The target is a YraN family protein from an uncultured Parolsenella species, possibly a single domain of it, and the binder is a 67-residue miniprotein.

Target sequence: MNACEMGDRPIGELTPHEVGAIGEQIAATFVEKTLGFKVIERNWHSAYGEADVIATDDSTLYFVEVKTRVWLGEDELIYPEIAVDEAKLKRYENIIAAYLQRYVNPPRAQFDVAAVVIDRPHHAALHYKPNVSLRDEL

Starting binder sequence: MRYFVFRNANGNLVAAEKKSESTMPLPRPLSDRDGEDAFKSVEEVSEEEYERAKAELREIAERRARQ

Predicted complex (target, then binder):
């Protein structure tokens, strides 16, 4: 069963792997349908780590970290933390540099975060933060 | 589905990716840079080899994150 086939299953029965896969698909769909970018990589692996989703608008590469959780209504709804620490940002800089080796004239690249909350069957809320970086000026 | 691994000049694994033929043409860029993170070769591999490469890359990345 692929991650998009939740059916009528209670969301509390989803495994962590299923939750992650559902969240990645939701984020990829948002990037394509709402932002209008083309997804060119899913789960790209390098010796510095992996990138969940890589997309492009033909001038910029968007490296999207997807953070997903399930909310069962038991407490205050809290989105996954969008902020990332310095070590994780450095790791992403290395992942981006590795990916860009394929270009003679590399495009601009940026790091985005998609926070996904699955709150009932067939429904999730998404908070998207573009351009997360310690070194960007704004 | 096609699977690829990238190695540096010493033959060490540096990246792995999978591509749908429907989303191609396939990029096969090789870096003219030097160093342990430079892409010096790309090889098309089986799904089984790709899964092993994925696991190895994850271990490498975890070690780097602890340093």
């Amino acid at each position: 069963m692929n991650a998009c086939e939740m059916g009528d299953r209670p969301i509390g029965e989803l495994t962590p792997h299923e939750v992650g896969a559902i969240g990645e698909q939701i984020a990829a769909t948002f990037v394509e349908k709402t932002l209008g970018f083309k997804v060119i990589e899913r789960n790209w692996h390098s010796a510095y780590g992996e990138a969940d989703v890589i997309a492009t608008d033909d001038s910029t590469l968007y490296f999207v970290e997807v953070k997903t959780r399930v909310w069962l209504g038991e407490d205050e709804l809290i989105y996954p933390e969008i902020a990332v620490d310095e070590a994780k940002l450095k790791r992403y800089e290395n992942i981006i540099a590795a990916y860009l080796q394929r270009y003679v004239n590399p495009p601009r690249a940026q790091f985005d975060v998609a926070a996904v909350v699955i709150d009932r069957p067939h429904h999730a809320a998404l908070h998207y933060k573009p351009n997360v970086s310690l070194r960007d000026e704004l | 589905m096609r699977y690829f691994v990238f190695r540096n000049a010493n033959g060490n694994l540096v990246a792995a990716e999978k591509k749908s033929e429907s989303t191609m043409p396939l990029p096969r860029p090789l870096s003219d840079r030097d160093g342990e993170d430079a892409f010096k070769s790309v090889e098309e591999v089986s799904e089984e080899e790709y899964e092993r490469a994925k696991a190895e890359l994850r271990e490498i990345a975890e070690r780097r994150a602890r340093q």

The site spans the target's strand residues Trp44 to Ser46, the adjoining loop at Ala47 and Tyr48, and a helix bearing Gln101 and Arg102, with Glu41 and Glu50 contributing acidic side chains. The starting binder pairs its second strand with the target backbone and adds contacts from a long loop and a helix. All structures here are predictions, and each verdict on binding is computed from the modelled interface rather than measured. Each candidate carries mutations to the binder and is compared with the current lead, initially the starting design.

Ala16→Ile/Pro29→Asn comes out behind in the prediction. Ile16, on the binder's second strand, keeps alanine's backbone hydrogen bond to target His45 and adds side-chain contact with it. In the loop, Pro29 only grazes target Gln101 and Arg102, whereas Asn29 hydrogen-bonds to the Arg102 backbone. These apparent gains do not explain the decline, and neither mutation is kept.

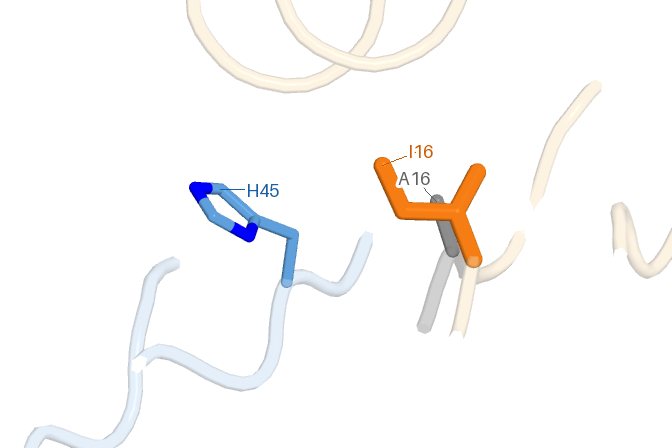
Ala16→Ile beside target His45, with the old side chain in gray, the new one in orange and the target's residues in blue. Dashes in these pictures mark polar contacts in a single prediction; a bond that most other predictions lack is treated as absent in the text.

Ala16→Lys/Ser31→Val is predicted to be severely damaging. The candidate cannot be placed reliably on the target, so its contacts are unknown. Valine lacks the hydroxyl that lets loop residue Ser31 hydrogen-bond to target Gln101, and lysine brings a long, charged side chain to the strand pairing at target His45. Either could be responsible.

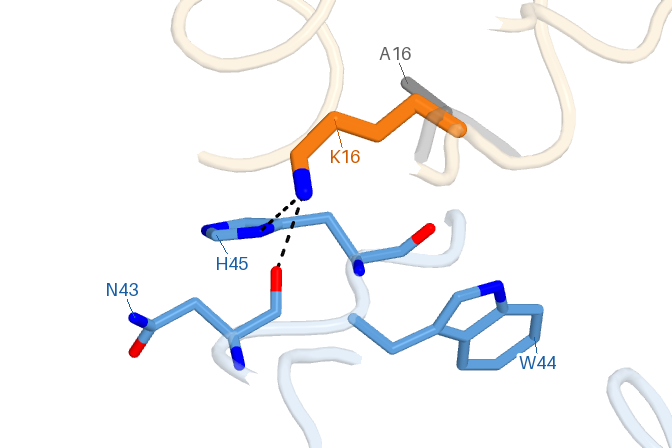
Ala16→Lys with target Asn43, Trp44 and His45.

Pro27→Lys/Arg33→Glu is predicted to be tolerated, and the current lead stands. Loop position 27 has no persistent target contact as either residue. Glu33 gives up the arginine's contact with target Gln101, and binder Ser31 also stops resting against that glutamine, suggesting that this packing contributes little.

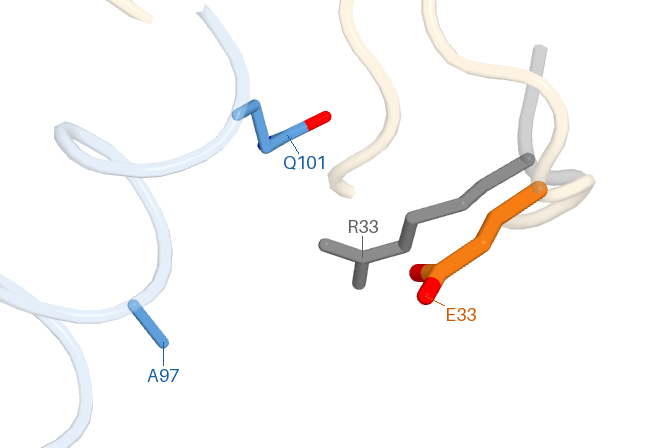
Arg33→Glu with target Ala97 and Gln101.

Pro29→Asn/Phe39→Met comes out ahead in the prediction and becomes the current lead. Like phenylalanine, Met39 lies against target Trp44 and Gln101 and keeps a backbone hydrogen bond to Gln101, but it also reaches target Ala98. Asn29 only brushes Gln101 in this model. A flexible hydrophobic side chain may fit well between the target's strand and helix, although the gain cannot be assigned to either mutation alone.

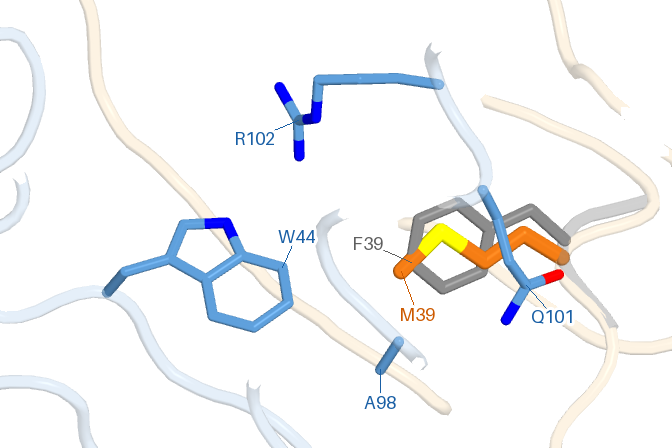
Phe39→Met among target Trp44, Ala98, Gln101 and Arg102.

With Leu13→Val/Lys54→Glu, the prediction is essentially unchanged, and the pair is not adopted. Val13 loses the leucine's marginal contact with target Ala47. On the binder helix, Glu54 rests against target His45 as lysine does, so a positive charge seems unnecessary there. Elsewhere, binder Asn29 gains packing and a hydrogen bond with target Arg102, while Met39 loses contact with target Trp44 and Ala98.

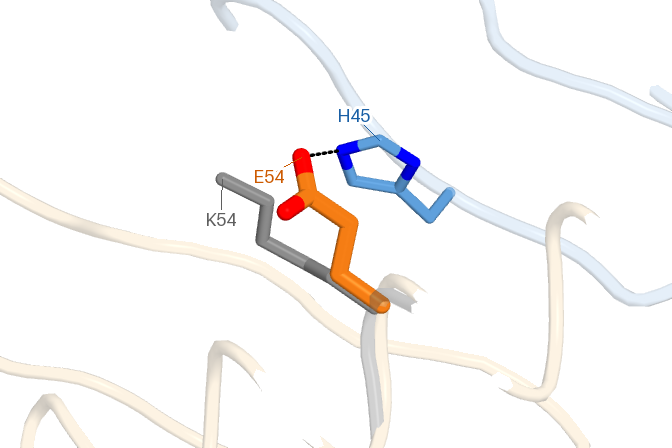
Lys54→Glu next to target His45.

Ala16→Asn/Pro25→Asp is predicted to be damaging. Asn16 preserves the backbone hydrogen bond to target His45, and loop position 25 makes no steady target contact before or after, so the contacts offer no explanation. Three different enlargements of Ala16 have now fared poorly, which hints at a preference for a small side chain, though each came with a second mutation.

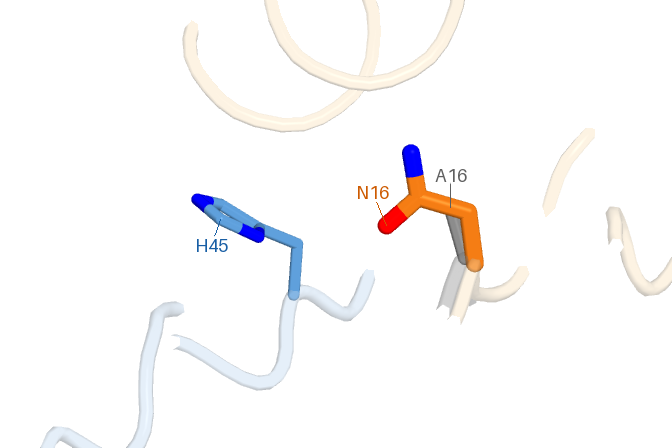
Ala16→Asn alongside target His45.

Leu26→Ile/Arg33→Gln is tolerated in the prediction without displacing the current lead. Leu26 skims target Arg102, and Arg33 skims target Ala97 and Gln101, while neither replacement keeps a steady contact. Both loop side chains appear peripheral in this design.

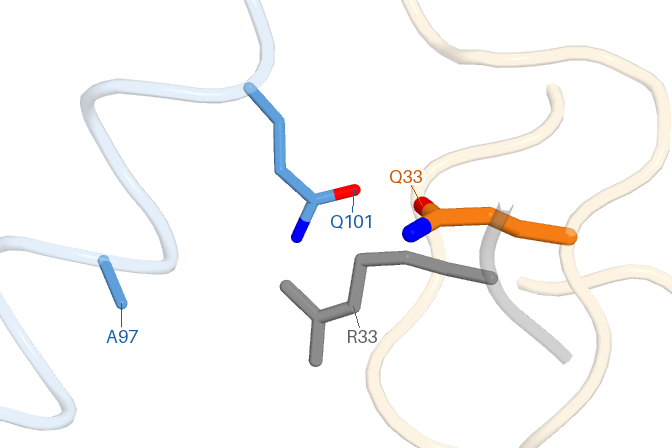
Arg33→Gln near target Ala97 and Gln101.

Ala61→Tyr/Arg64→Val falls far behind in the prediction. Both positions lie on the binder helix. Tyr61 extends alanine's contact with target Tyr48 to Gly49 and Arg91, and forms a hydrogen bond with Arg91. Val64, however, loses the arginine's hydrogen bond to the target Ala47 backbone and its packing against Ala47 and Tyr48. Valine's short, nonpolar side chain is a plausible cause, but the bulky tyrosine may also disturb the fit.

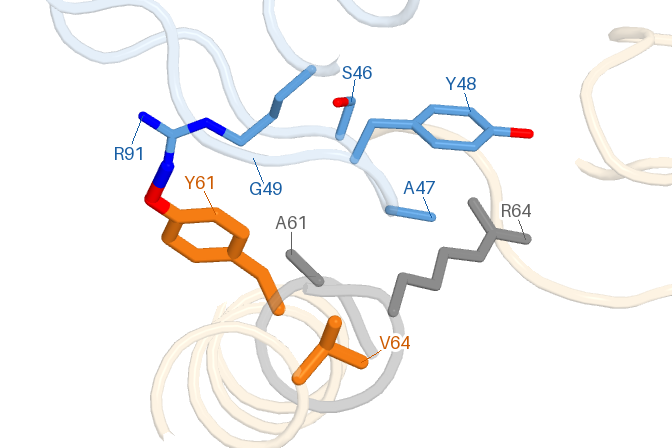
Ala61→Tyr/Arg64→Val with target Ser46, Ala47, Tyr48, Gly49 and Arg91.

The prediction places Glu17→Asp/Lys19→Leu behind the current lead. On the binder strand, Asp17 retains the hydrogen bond to target Trp44 and the salt bridge to target Arg102, but no longer lies against the tryptophan. Leu19 reduces the lysine's salt bridge with target Glu41 to a glancing contact. Binder Ala16 gains a backbone hydrogen bond to Trp44, while Met39 loses its packing with Trp44 and target Ala98. The lost packing and charge pair probably outweigh that gain and the removal of Lys19's positive charge near Arg102.

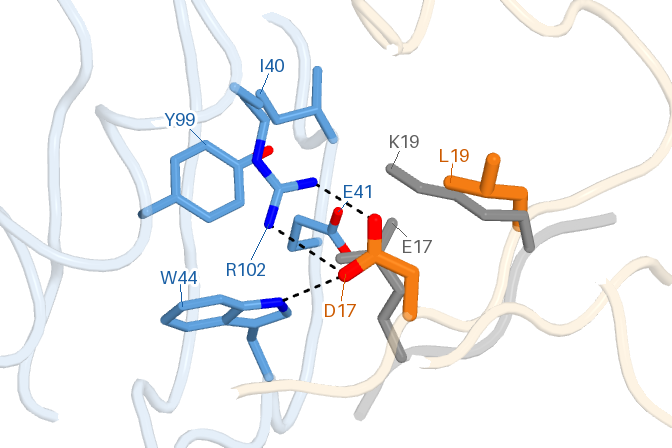
Glu17→Asp/Lys19→Leu with target Ile40, Glu41, Trp44, Tyr99 and Arg102.

For Lys54→Asn/Arg64→Ser, the predicted effect is damaging. Asn54 stays against target His45 and adds a hydrogen bond to it. Ser64 scarcely reaches target Ala47, forfeiting the arginine's hydrogen bond to that backbone and its contact with target Tyr48. Since position 54 has already accepted glutamate, the shortening of Arg64 is the likelier cause.

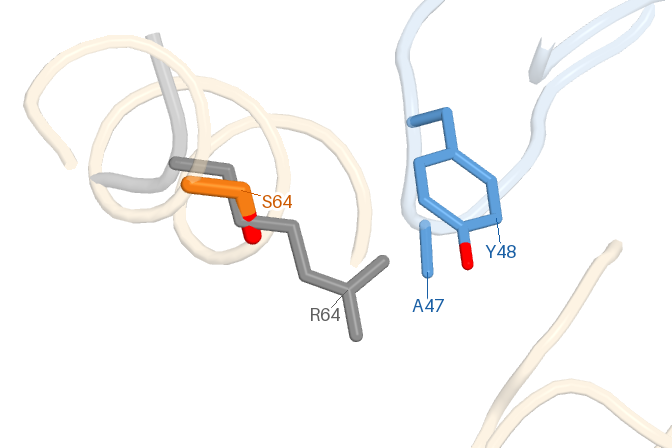
Arg64→Ser facing target Ala47 and Tyr48.

Arg28→Tyr/Arg64→Trp comes out far behind in the prediction. No dependable bound arrangement emerges. In the current lead, loop residue Arg28 lies against target Arg102, and Arg64 holds the target loop at Ala47 and Tyr48. Tryptophan is large, but its rigid ring may be unable to reproduce arginine's reach and hydrogen-bond geometry.

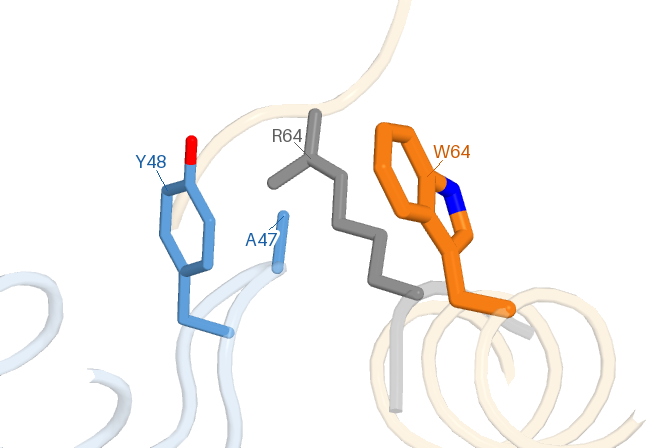
Arg64→Trp with target Ala47 and Tyr48, the variant overlaid on the earlier design's pose.

Glu17→Val/Arg64→His is predicted to be highly damaging. The binder's position on the target again becomes uncertain. Valine cannot supply Glu17's salt bridge to target Arg102 or its hydrogen bond to target Trp44, and histidine is shorter than the arginine that reaches the target Ala47 backbone. Two polar anchors are altered at once, so their separate costs are unknown.

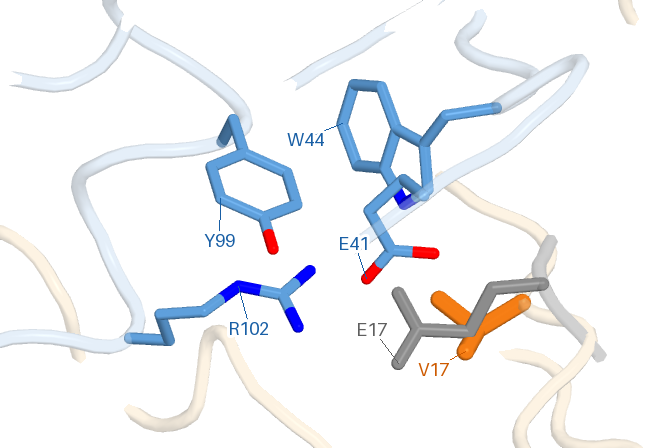
Glu17→Val with target Glu41, Trp44, Tyr99 and Arg102, the variant superimposed on the earlier design's pose.

Arg28→Tyr/Arg33→Leu proves tolerated in the prediction and is not carried forward. Tyr28 touches target Arg102 more lightly than arginine does, Leu33 remains at the fringe of target Gln101, and binder Asn29 gains a hydrogen bond to the Arg102 backbone. Because Tyr28 is accommodated here, Arg64→Trp is the more probable source of the earlier large decline in which both appeared.

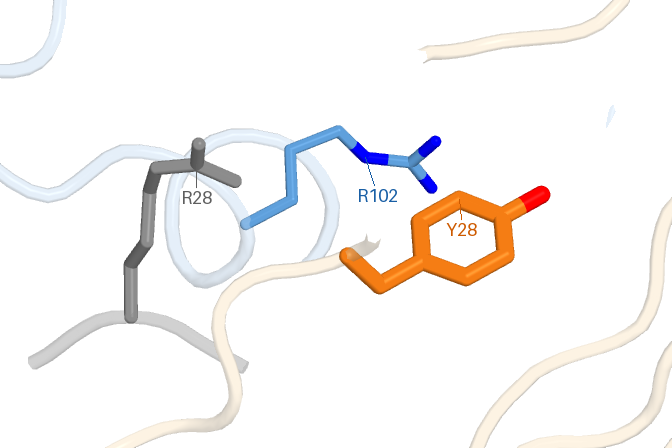
Arg28→Tyr beside target Arg102, with the old binder overlaid on the new pose.

The prediction for Glu17→Arg/Asn29→Asp is severely damaging. The model settles on no trustworthy complex. Arg17 puts a positive charge where glutamate pairs with target Arg102, which plausibly turns attraction into repulsion, even though it removes an acid from the vicinity of target Glu41. Asn29 makes only slight contact with target Gln101 in the current lead, but a cost from its new negative charge cannot be excluded.

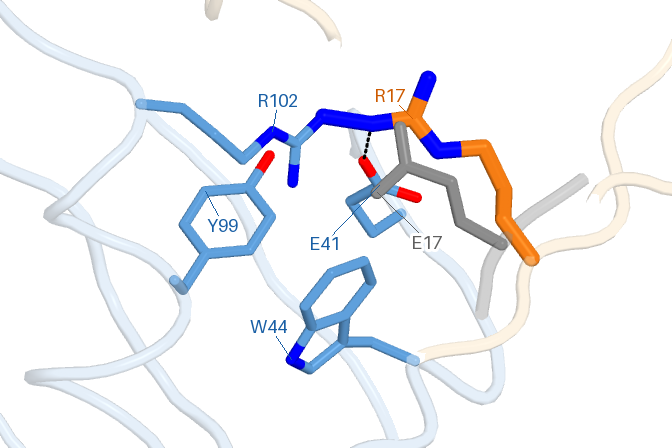
Glu17→Arg amid target Glu41, Trp44, Tyr99 and Arg102.

Pro25→His/Gly35→Asp is predicted to be advantageous, and this candidate becomes the current lead. Neither original loop residue contacts the target steadily. His25 only grazes target Lys38, and Asp35 makes no lasting contact, but binder Asn29 now lies against target Arg102 and hydrogen-bonds to its backbone. Replacing a proline and a glycine may change the loop's preferred shape. The same Asn29 bond also appears in candidates that do not improve, so it is at best a partial explanation.

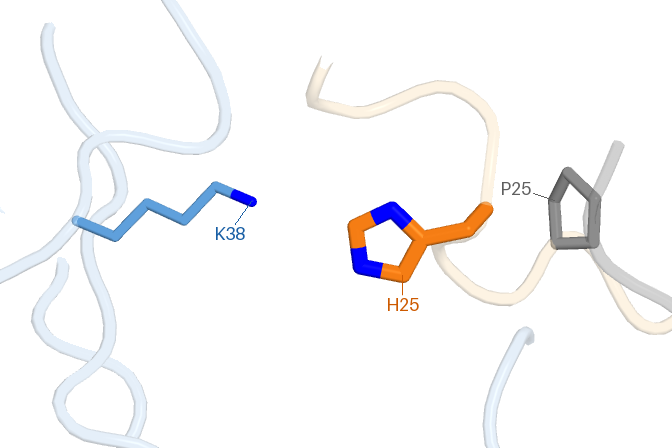
Pro25→His near target Lys38, with the old binder superimposed on the new pose.

Val14→Leu/Met39→Phe moves ahead in the prediction and takes over as the current lead. Leu14 keeps the strand's backbone hydrogen bond to target Ala47, and neighboring binder Ala15 gains contact with target Ser46. The restored Phe39 matches methionine's contacts with target Trp44, Ala98 and Gln101. Binder Ser31 and Arg33 lose their packing against Gln101, as does binder Ala61 against target Tyr48. The strand may seat slightly differently, but the contacts do not clearly account for the gain. Methionine is evidently not required at position 39.

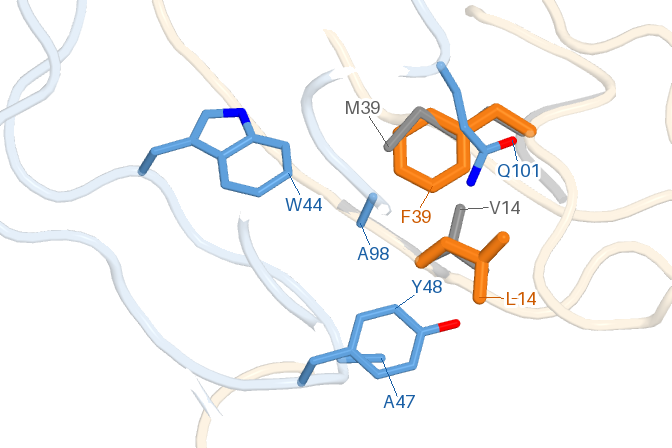
Val14→Leu/Met39→Phe with target Trp44, Ala47, Tyr48, Ala98 and Gln101.

Leu26→Tyr/Leu30→Asn trails the current lead in the prediction. Leu26, which now rests on target Ile40, gives way to a tyrosine that merely brushes target Arg102. Asn30 remains marginal, near target Gln101 and Pro106. Binder Pro27 also loses target Tyr103, and Asn29 loses its hydrogen bonds to the Arg102 backbone. The two leucines may help hold the loop in a shape that supports these contacts.

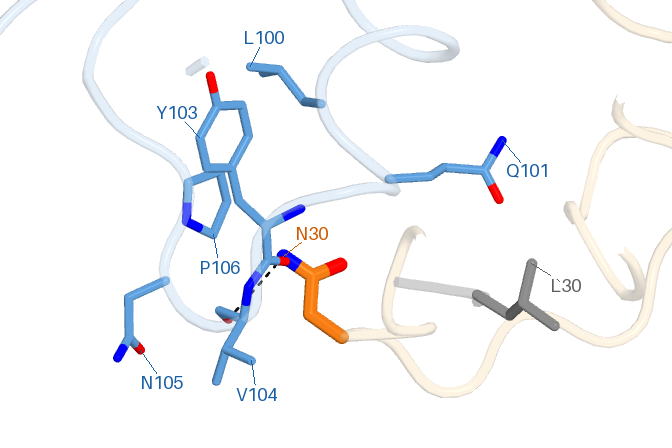
Leu30→Asn with target Leu100, Gln101, Tyr103, Val104, Asn105 and Pro106, the old binder overlaid on the new pose.

Phe6→Leu/Leu13→Trp is predicted to be damaging. Position 6, on the binder's first strand, only skims target Arg102 before and after, as does position 13 with target Ala47. The differences lie elsewhere. Binder Ser22 gains a backbone hydrogen bond to target Lys38, and binder Ala61 and Arg64 gain contact with target Tyr48 and Ala47, respectively. Meanwhile, the binder loop loses its contacts from Leu26 to target Ile40 and from Pro27 to target Tyr103, along with an Asn29 hydrogen bond to Arg102. This suggests an indirect shift that loosens the loop.

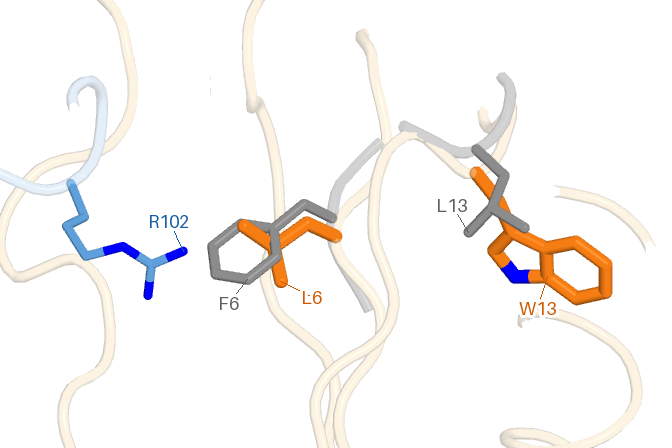
Phe6→Leu/Leu13→Trp with target Arg102.

The best design overall carries Val14→Leu/Pro25→His/Pro29→Asn/Gly35→Asp, with position 39 back to its original phenylalanine. It comes out far ahead of the starting design in the prediction, and its interface is modelled with confidence.

Final binder sequence: MRYFVFRNANGNLLAAEKKSESTMHLPRNLSDRDDEDAFKSVEEVSEEEYERAKAELREIAERRARQ

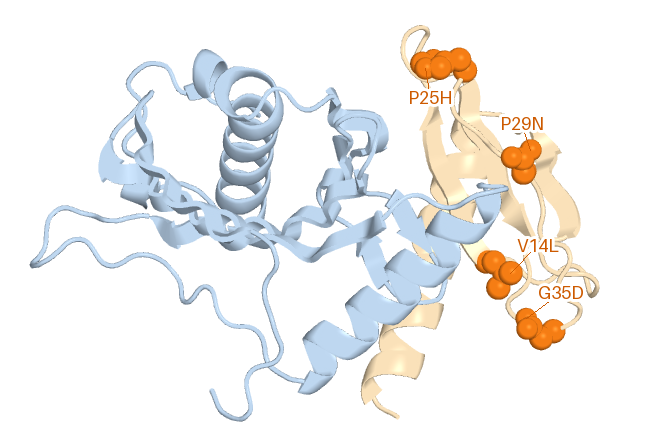
The whole final complex, with the target in pale blue, the binder in pale orange and the side chains that differ from the start as orange spheres.

For this target, the predictions favor a binder strand whose backbone pairs with target His45 and Ala47 through positions 16 and 14, with leucine at 14 and small alanines at 15 and 16. On that strand, they favor glutamate at 17 to engage target Trp44 and Arg102, and lysine at 19 to pair with target Glu41. On the helix, the long hydrogen-bond donor Arg64 is preferred against the target's Ala47 and Tyr48 loop. Binder Leu57 and Ile60 supply nearby hydrophobic contact and Arg58 pairs with target Glu50, although these three were never varied.

In the binder loop, the predictions favor a sizeable hydrophobic residue at 39, phenylalanine or methionine, against target Trp44, Ala98 and Gln101. They also favor a loop shape that brings Leu26 to target Ile40, Pro27 to target Tyr103, Asn29 to the target Arg102 backbone, and Ser31 and Asp37 to target Gln101. Binder positions 28, 33 and 54 appear more permissive. The changes to avoid are enlarging Ala16, shortening Glu17 or removing its negative charge, replacing Arg64, and disturbing the loop's seating. Because mutations were tested in pairs, these preferences are inferences, strongest where several substitutions at one position point the same way.